Substitutions in a nanobody against a hemerythrin domain protein

The target was the hemerythrin HHE cation binding domain-containing protein from Natranaerovirga: MRQLQMLNKQHKGIYELINEIKRLTNESVNKNANTIAMKINKLAGILKIHLSSEDKYMYPSLMNNKDEKVSYIAQDFVKEMGGLSETFKDYKTQFNTVTKIVNNIDDFKIHTNTVLTKLQERLTREDTQLYQMIEKI

The starting nanobody, numbered sequentially along its chain: EVQLVESGGGLVQPGGSLRLSCAASDYPVSNLIVGWYRQAPGKGREFVAAIINPRRTEYADSVKGRFTISRDNSKNTVYLQMNSLRAEDTAVYYCAAEGYSMFSEDYWGQGTQVTVSS

Folding the sequences together gives this model.
């Protein structure tokens, strides 16, 4: 399987997990809290693997590219992802157990919408910009 | 997984030069953001220099113009060339590395002592 196909498959899995967490949250946080916590922890693991895959298979050719325009775009993406990764780490720490979720349901709903939507939008920009650049290399 | 080994420290007179090396193993250094940090006795660890990619290096104000960070991918090593050394540069120097998009997994070397004394 080609490296870009692997990265695209990882994105699909991340999008599906984000959508599942949002759906369960909208359905009933109290009923679904155990499943939600488990999926947040799974999302964290998959995201770590995905970022490691990008650092290994995608970013080296972009960051070290002789074309300054390519490396400049990649640098901006790297900087943005660092901030988003920190934001998601805080989100996971706040809501990775049943107790943390059910004791803070209103905050949980707000942060789930804002944090996971930002993550999904950022990965979509990889699909439309960075992965297109890798195909041309 | 990434292991970093610093070398090149030592005793040098003010105005002298040293070249520190940070050899990475089991992972290409070109896939990493690599930096140098230092810690003097009784003080916190402070940033010295970093190489993000071939065109982007960053330096602390206190070392600009005197220190140069560089990378040799064929030797899987990052260097810190330290010129015009001063007593205030005396510290243990640490090499640190992280992935491009992963900011929370830092790898650190054990450190190498640099002593600037007349």
């Amino acid at each position: 399987m080609r490296q870009l196909q692997m990265l695209n498959k990882q994105h699909k899995g991340i999008y599906e997990l984000i959508n599942e967490i949002k759906r369960l949250t909208n359905e009933s946080v109290n009923k679904n809290a155990n499943t939600i916590a488990m999926k947040i922890n799974k999302l964290a693991g998959i995201l770590k693997i995905h970022l490691s895959s990008e650092d290994k298979y995608m970013y080296p050719s972009l960051m070290n590219n002789k074309d300054e325009k390519v490396s400049y775009i990649a640098q901006d993406f790297v900087k943005e992802m660092g901030g988003l990764s920190e934001t998601f780490k805080d989100y996971k720490t706040q809501f990775n157990t049943v107790t943390k979720i059910v004791n803070n349901i209103d905050d949980f709903k707000i942060h789930t919408n804002t944090v996971l939507t930002k993550l999904q939008e950022r990965l979509t920009r990889e699909d439309t910009q960075l992965y297109q650049m890798i195909e041309k290399i | 997984e990434v292991q970093l080994v610093e070398s090149g420290g030592g005793l040098v007179q003010p105005g002298g030069s040293l070249r520190l090396s940070c050899a990475a193993s089991d992972y290409p250094v070109s896939n990493l953001i690599v930096g140098w940090y230092r810690q003097a006795p009784g003080k916190g660890r402070e940033f010295v220099a970093a190489i993000i990619n071939p065109r982007r290096t960053e330096y602390a104000d206190s070392v600009k113009g005197r220190f140069t960070i560089s990378r040799d991918n064929s030797k899987n090593t990052v260097y810190l060339q330290m010129n015009s050394l001063r007593a205030e540069d005396t510290a243990v120097y640490y090499c640190a590395a992280e992935g491009y998009s992963m900011f929370s997994e830092d790898y650190w070397g054990q450190g190498t002592q640099v002593t600037v004394s007349s």

Every structure here, and every gain, loss or lack of change, was computed rather than measured.

The first substitution, p.Asn31Arg in CDR1, likely disfavored complex formation. Neither the starting binder nor the mutant could be placed reliably on the target, so no contact explained the loss. The starting design remained the parent.

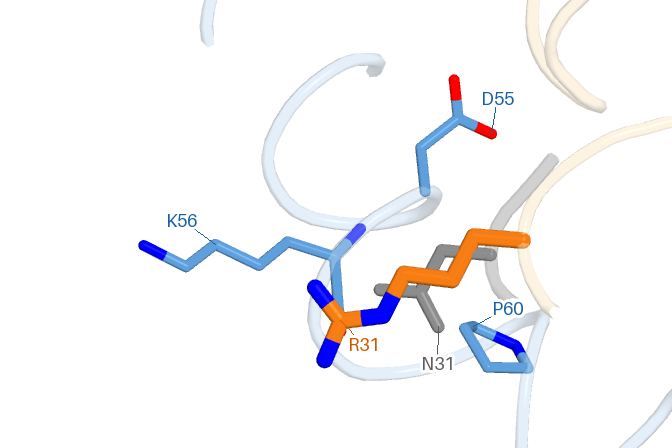
The p.Asn31Arg site with target Asp55, Lys56 and Pro60, showing the old side chain in gray, the new one in orange and target residues in blue. The close-ups each come from a single predicted structure, whose polar contacts are dashed; a bond that most other predictions lack is treated as absent in the text.

The p.Ser104Gly form of the binder, altered in CDR3, was predicted to grip the target more tightly, and became the parent. The model now settled on a binding position, although Gly104 itself made no consistent contact. Glycine allows backbone angles that serine resists, so it may have helped the loop arrange its other residues.

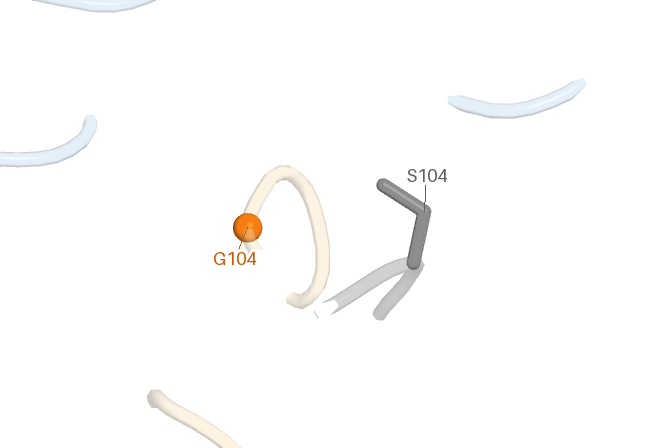
The p.Ser104Gly site, with the old binder laid onto the new pose and no target residue near enough to draw.

With p.Arg55Trp engineered into CDR2, the target was expected to find the binder a tighter partner. Arg55 had hydrogen-bonded to the backbone of target Lys66 and leaned on Glu68. Trp55 bonded to the backbone of target Asn65 and lay against Lys66, Glu68 and Ser71, while binder Asn53 gained a bond to that serine. An uncharged ring probably suited this loop and helix edge better than a flexible cation. The substitution was kept.

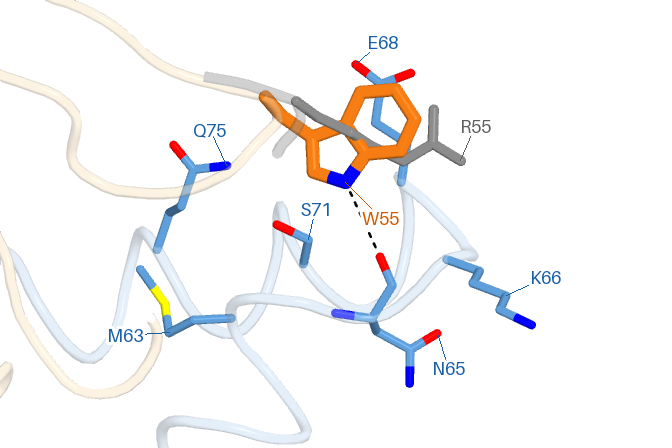
The p.Arg55Trp site with target Asn65, Lys66, Glu68 and Ser71.

In CDR3, p.Gly99Leu likely disfavored complex formation by a wide margin. Gly99 had only grazed target Asp55, and with leucine there the binder had no dependable placement. I suspect there was no room for a side chain, or that the loop needed glycine's flexibility.

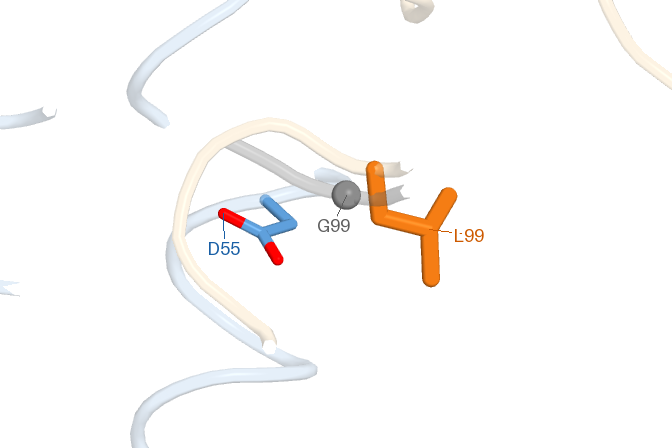
The p.Gly99Leu site with target Asp55.

The p.Tyr100Trp/p.Ser101His/p.Phe103Val form was predicted to grip more tightly, and all three CDR3 substitutions were carried forward. Trp100 kept tyrosine's backbone bond to target Asp55 and its packing against Tyr59, Pro60 and Met63, gave up a bond to Asn64, and added packing with Asp55 and Val78. His101 retained serine's bonds to Asp55 and its contact with Leu51, lost a backbone bond to Ser85, and spread onto Tyr59, Val78 and Met81. Val103 touched target Leu51 and Ser52, whereas phenylalanine had reached from Leu47 across to Phe88 and Lys89. Binder Asn53 and Met102 also lost contacts, with the target's Met63 backbone and Gly82 respectively. Fuller coverage of the hydrophobic surface beside Asp55 may have outweighed the losses, but this mutant alone could not apportion the credit.

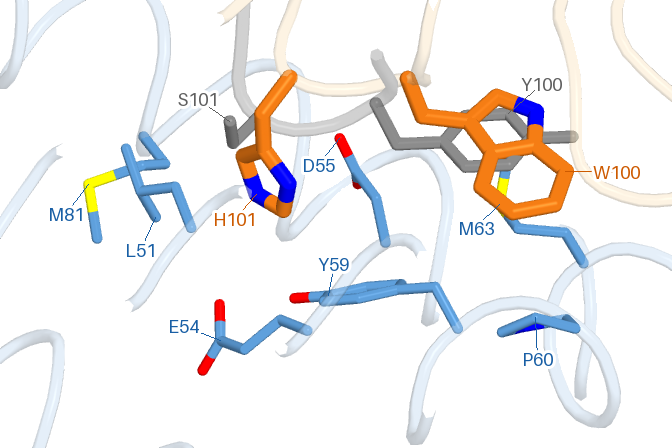
The p.Tyr100Trp/p.Ser101His sites with target Leu51, Asp55, Tyr59, Pro60, Met63 and Met81.

Given p.Asn53Leu in CDR2, the binder was expected to be a far looser partner. Asn53 had rested on target Met63 and hydrogen-bonded to Ser71, and the mutant could not be positioned with any certainty. A branched, greasy side chain presumably fitted poorly in this partly polar spot.

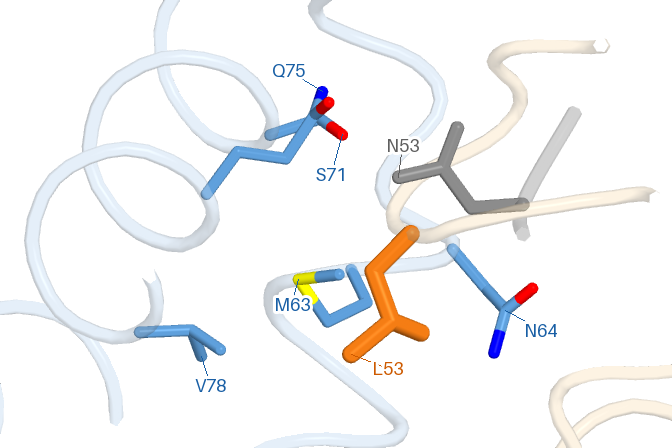
The p.Asn53Leu mutant laid onto the parent's pose, with target Met63, Ser71 and Gln75.

The reversion p.His101Ser likely disfavored complex formation strongly. Serine preserved the backbone and side-chain bonds to target Asp55 but gave up the packing against Leu51, Asp55, Tyr59, Val78 and Met81, and binder Val103 slipped off target Ser52. This isolated His101 as important in the new loop, apparently because its ring filled space that serine left empty.

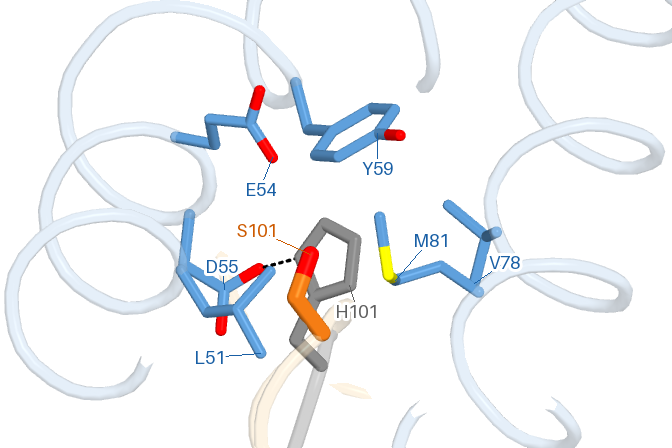
The p.His101Ser site with target Leu51, Asp55, Tyr59, Val78 and Met81.

The p.Asn53Ser form was predicted to grip about as tightly as the parent, which was retained. Ser53 stayed against target Met63 without bonding to Ser71. That bond therefore seemed dispensable, and leucine's problem was more plausibly its shape or hydrophobicity.

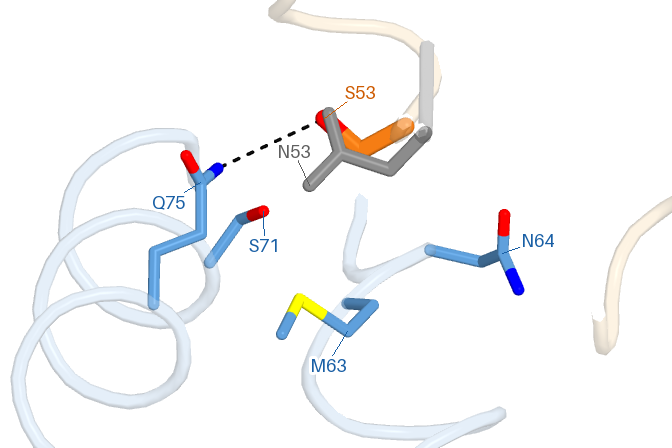
The p.Asn53Ser site with target Met63 and Ser71.

With p.Trp55His built in, the target was expected to find an essentially unchanged partner. His55 kept the bond to the target's Asn65 backbone and the contact with Glu68, but no longer covered Lys66 or Ser71, and binder Asn53 lost its bond to Ser71. A smaller ring appeared sufficient, although Trp55 stayed in the parent.

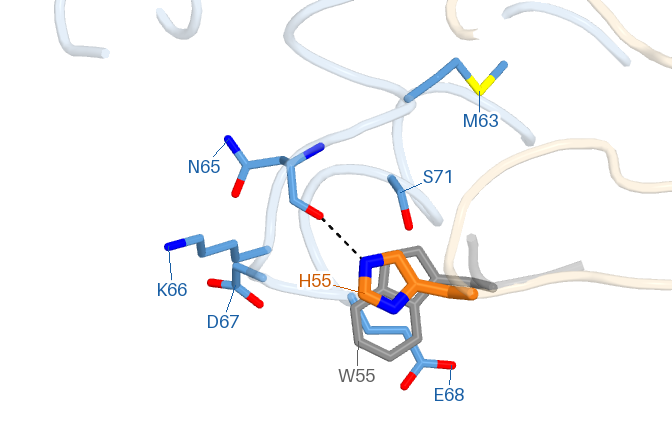
The p.Trp55His site with target Asn65, Lys66, Glu68 and Ser71.

In CDR1, p.Tyr27Glu likely disfavored complex formation. Tyr27 had just brushed target Asp55 and Lys56. Glu27 made no lasting contact, and binder Trp55 came away from target Ser71. A carboxylate near the target's Asp55 may have been unwelcome, though such faint contacts explained little.

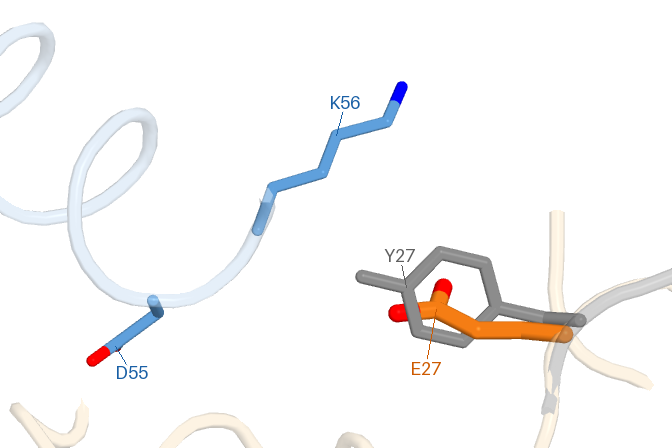
The p.Tyr27Glu site with target Asp55 and Lys56.

The p.Pro54Arg form, changed in CDR2, was predicted to grip more tightly and became the parent. Proline had simply rested against target Asn64. Arg54 kept that contact, added a bond from its own backbone to Asn64 and extended to Lys66, while binder Asn53 exchanged target Ser71 for Gln75 as its bonding partner. Replacing proline frees a backbone NH and relaxes the loop, which may have mattered as much as the long side chain. No salt bridge appeared.

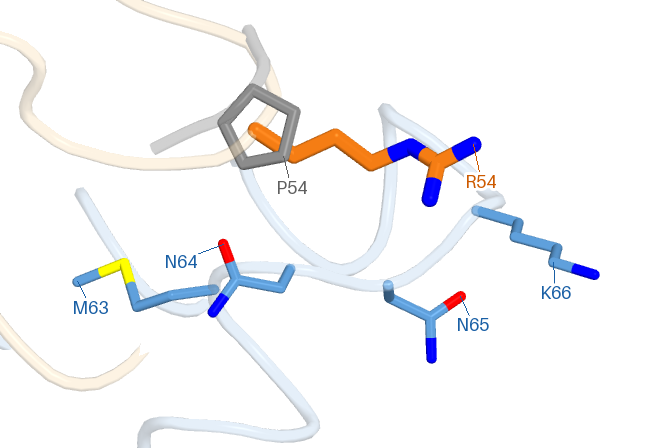
The p.Pro54Arg site with target Asn64 and Lys66.

Introduced into this new parent, p.Asn53Ser was expected to leave the binder much the same partner, and it was not adopted. Ser53 kept the contact with target Met63 and the bond to Gln75, and added a bond to Ser71. Binder Arg54 traded its backbone bond to target Asn64 for bonds to the main chain of Met63 and Asn64. The extra hydrogen bonding brought no evident benefit.

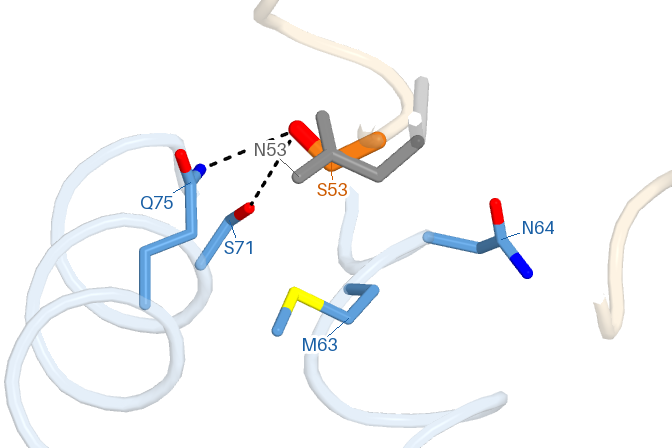
The p.Asn53Ser site with target Met63, Asn64, Ser71 and Gln75.

The reversion p.Trp55Arg likely disfavored complex formation severely. Arg55 bonded to target Ser71 and the backbones of Asn65 and Lys66, and still touched Glu68, but lost the ring's packing against Lys66 and Ser71. Binder Asn53 gained a bond to the target's Met63 backbone, while binder Arg54 lost its hold on target Asn64 and Lys66. Since histidine had shed the same packing harmlessly, arginine's charge or flexibility seemed the likelier cause, perhaps aggravated by the adjacent Arg54.

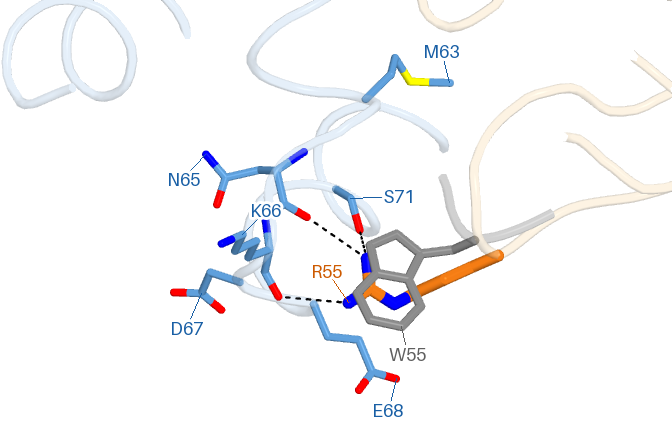
The p.Trp55Arg site with target Asn65, Lys66, Glu68 and Ser71.

The p.Gly99Ile form was predicted to grip far less tightly. As with leucine, glycine's glancing contact with target Asp55 gave way to a complex with no trustworthy arrangement, again suggesting that this part of CDR3 could not accommodate bulk.

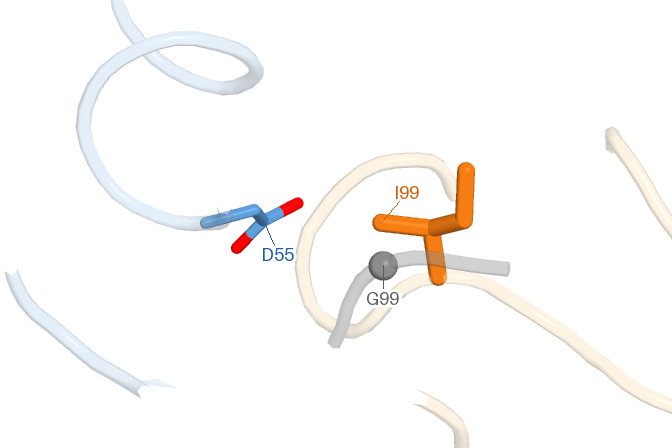
The p.Gly99Ile site with target Asp55.

Carrying p.His101Tyr, the binder was expected to make a much looser partner. Tyr101 kept histidine's packing and backbone bond, and even added hydrogen bonds to target Glu54, Tyr59 and Glu126. However, it lost the side-chain bond to target Asp55, while binder Trp100 lost its packing against that aspartate and binder Trp55 left target Ser71. Taken with the serine mutant, this suggested that the site needed a compact ring that could also bond to Asp55.

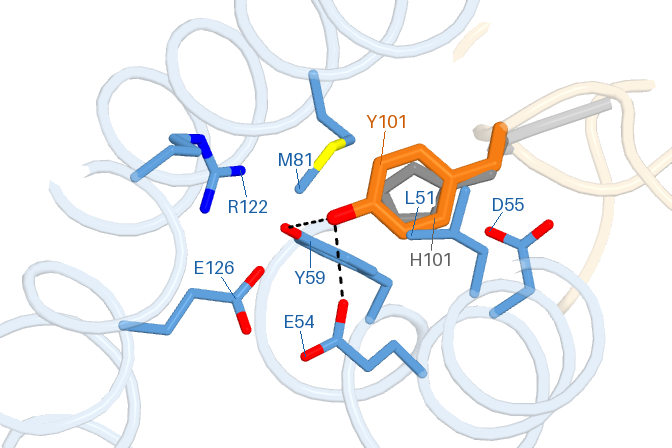
The p.His101Tyr site with target Leu51, Glu54, Asp55, Tyr59, Met81 and Glu126.

Repeated in the Arg54 parent, p.His101Ser again likely disfavored complex formation heavily. The bonds to target Asp55 survived, but the ring's packing vanished, and binder Trp100 and Trp55 lost their packing against target Asp55 and Ser71 respectively. The revised CDR2 evidently could not compensate.

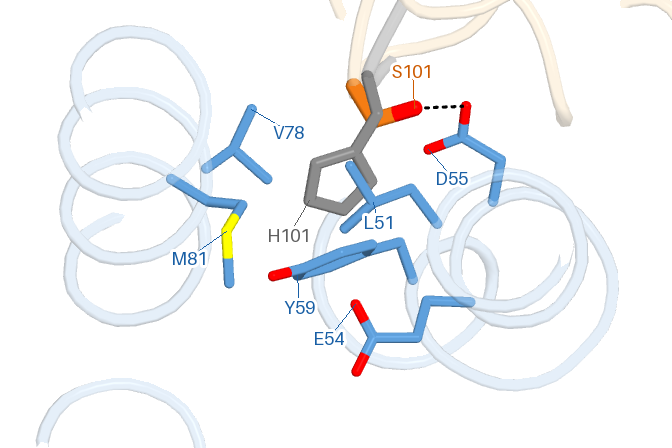
The p.His101Ser site with target Leu51, Asp55, Tyr59, Val78 and Met81.

The p.Tyr27Ile form was predicted to grip about as tightly, so tyrosine stayed. Ile27 lost the faint contacts with target Asp55 and Lys56. Binder Asn53 regained its bond to target Ser71, and binder Arg54 moved its backbone bond from target Asn64 to the Met63 main chain. Glutamate's earlier cost thus probably reflected charge or polarity more than lost contact.

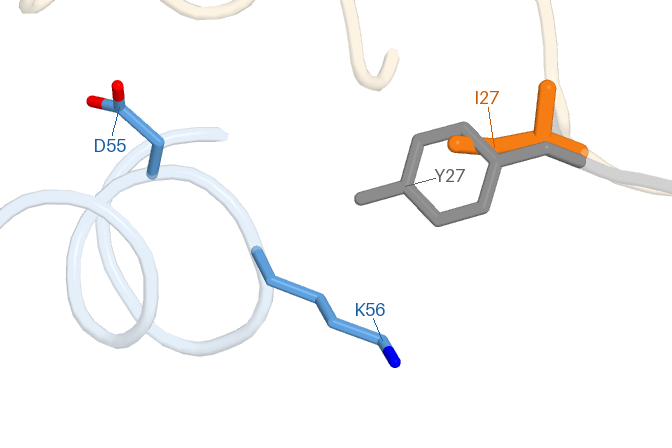
The p.Tyr27Ile site with target Asp55 and Lys56.

With p.Asn53Ser/p.Trp55Arg/p.His101Ser engineered in together, the target was expected to find a far looser partner. No reliable placement remained, where the parent's residues had engaged target Met63 and Gln75, the Asn65 loop and the surface around Asp55. This agreed with the single mutants, among which Ser53 had been neutral and Arg55 and Ser101 each very costly.

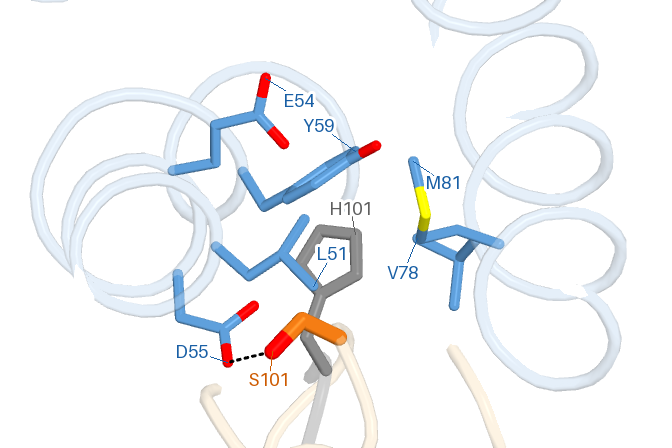
The p.His101Ser site of the triple mutant with target Leu51, Asp55, Tyr59, Val78 and Met81.

The best design overall was therefore p.Pro54Arg/p.Arg55Trp/p.Tyr100Trp/p.Ser101His/p.Phe103Val/p.Ser104Gly. It was predicted to bind far better than the start, although its interface was modelled with only moderate confidence.

Its sequence was: EVQLVESGGGLVQPGGSLRLSCAASDYPVSNLIVGWYRQAPGKGREFVAAIINRWRTEYADSVKGRFTISRDNSKNTVYLQMNSLRAEDTAVYYCAAEGWHMVGEDYWGQGTQVTVSS

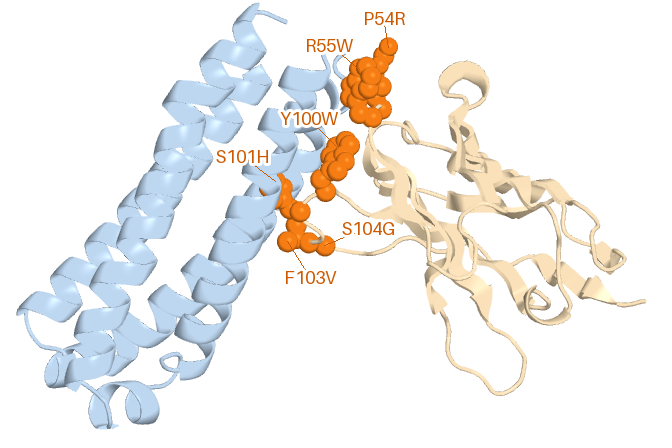
The final complex, with the target in pale blue, the binder in pale orange and side chains that differ from the start as orange spheres.

For this target, the predictions favored a CDR3 anchored on the helical surface around Asp55. Histidine at binder position 101 was the clearest requirement, bonding to that aspartate while covering target Leu51, Tyr59, Val78 and Met81. Beside it, Trp100 covered target Tyr59, Pro60 and Met63, and Val103 met Lys48, Leu51 and Ser52, though neither was tested alone. Glycine was preferred at binder positions 99 and 104.

In CDR2, the predictions favored a small polar residue at 53, arginine over proline at 54, and tryptophan or histidine at 55, together engaging the target from Met63 to Gln75. Binder Ser30, Asn31, Arg56 and framework Arg71 added contacts with target Pro60, Asn64 and Gln75. The residues to avoid in the binder were bulky aliphatics at 99, leucine at 53, serine or tyrosine at 101, arginine at 55, glutamate at 27 and, judged only in the starting design, arginine at 31. Extra hydrogen bonds were not enough by themselves to improve the predicted binding.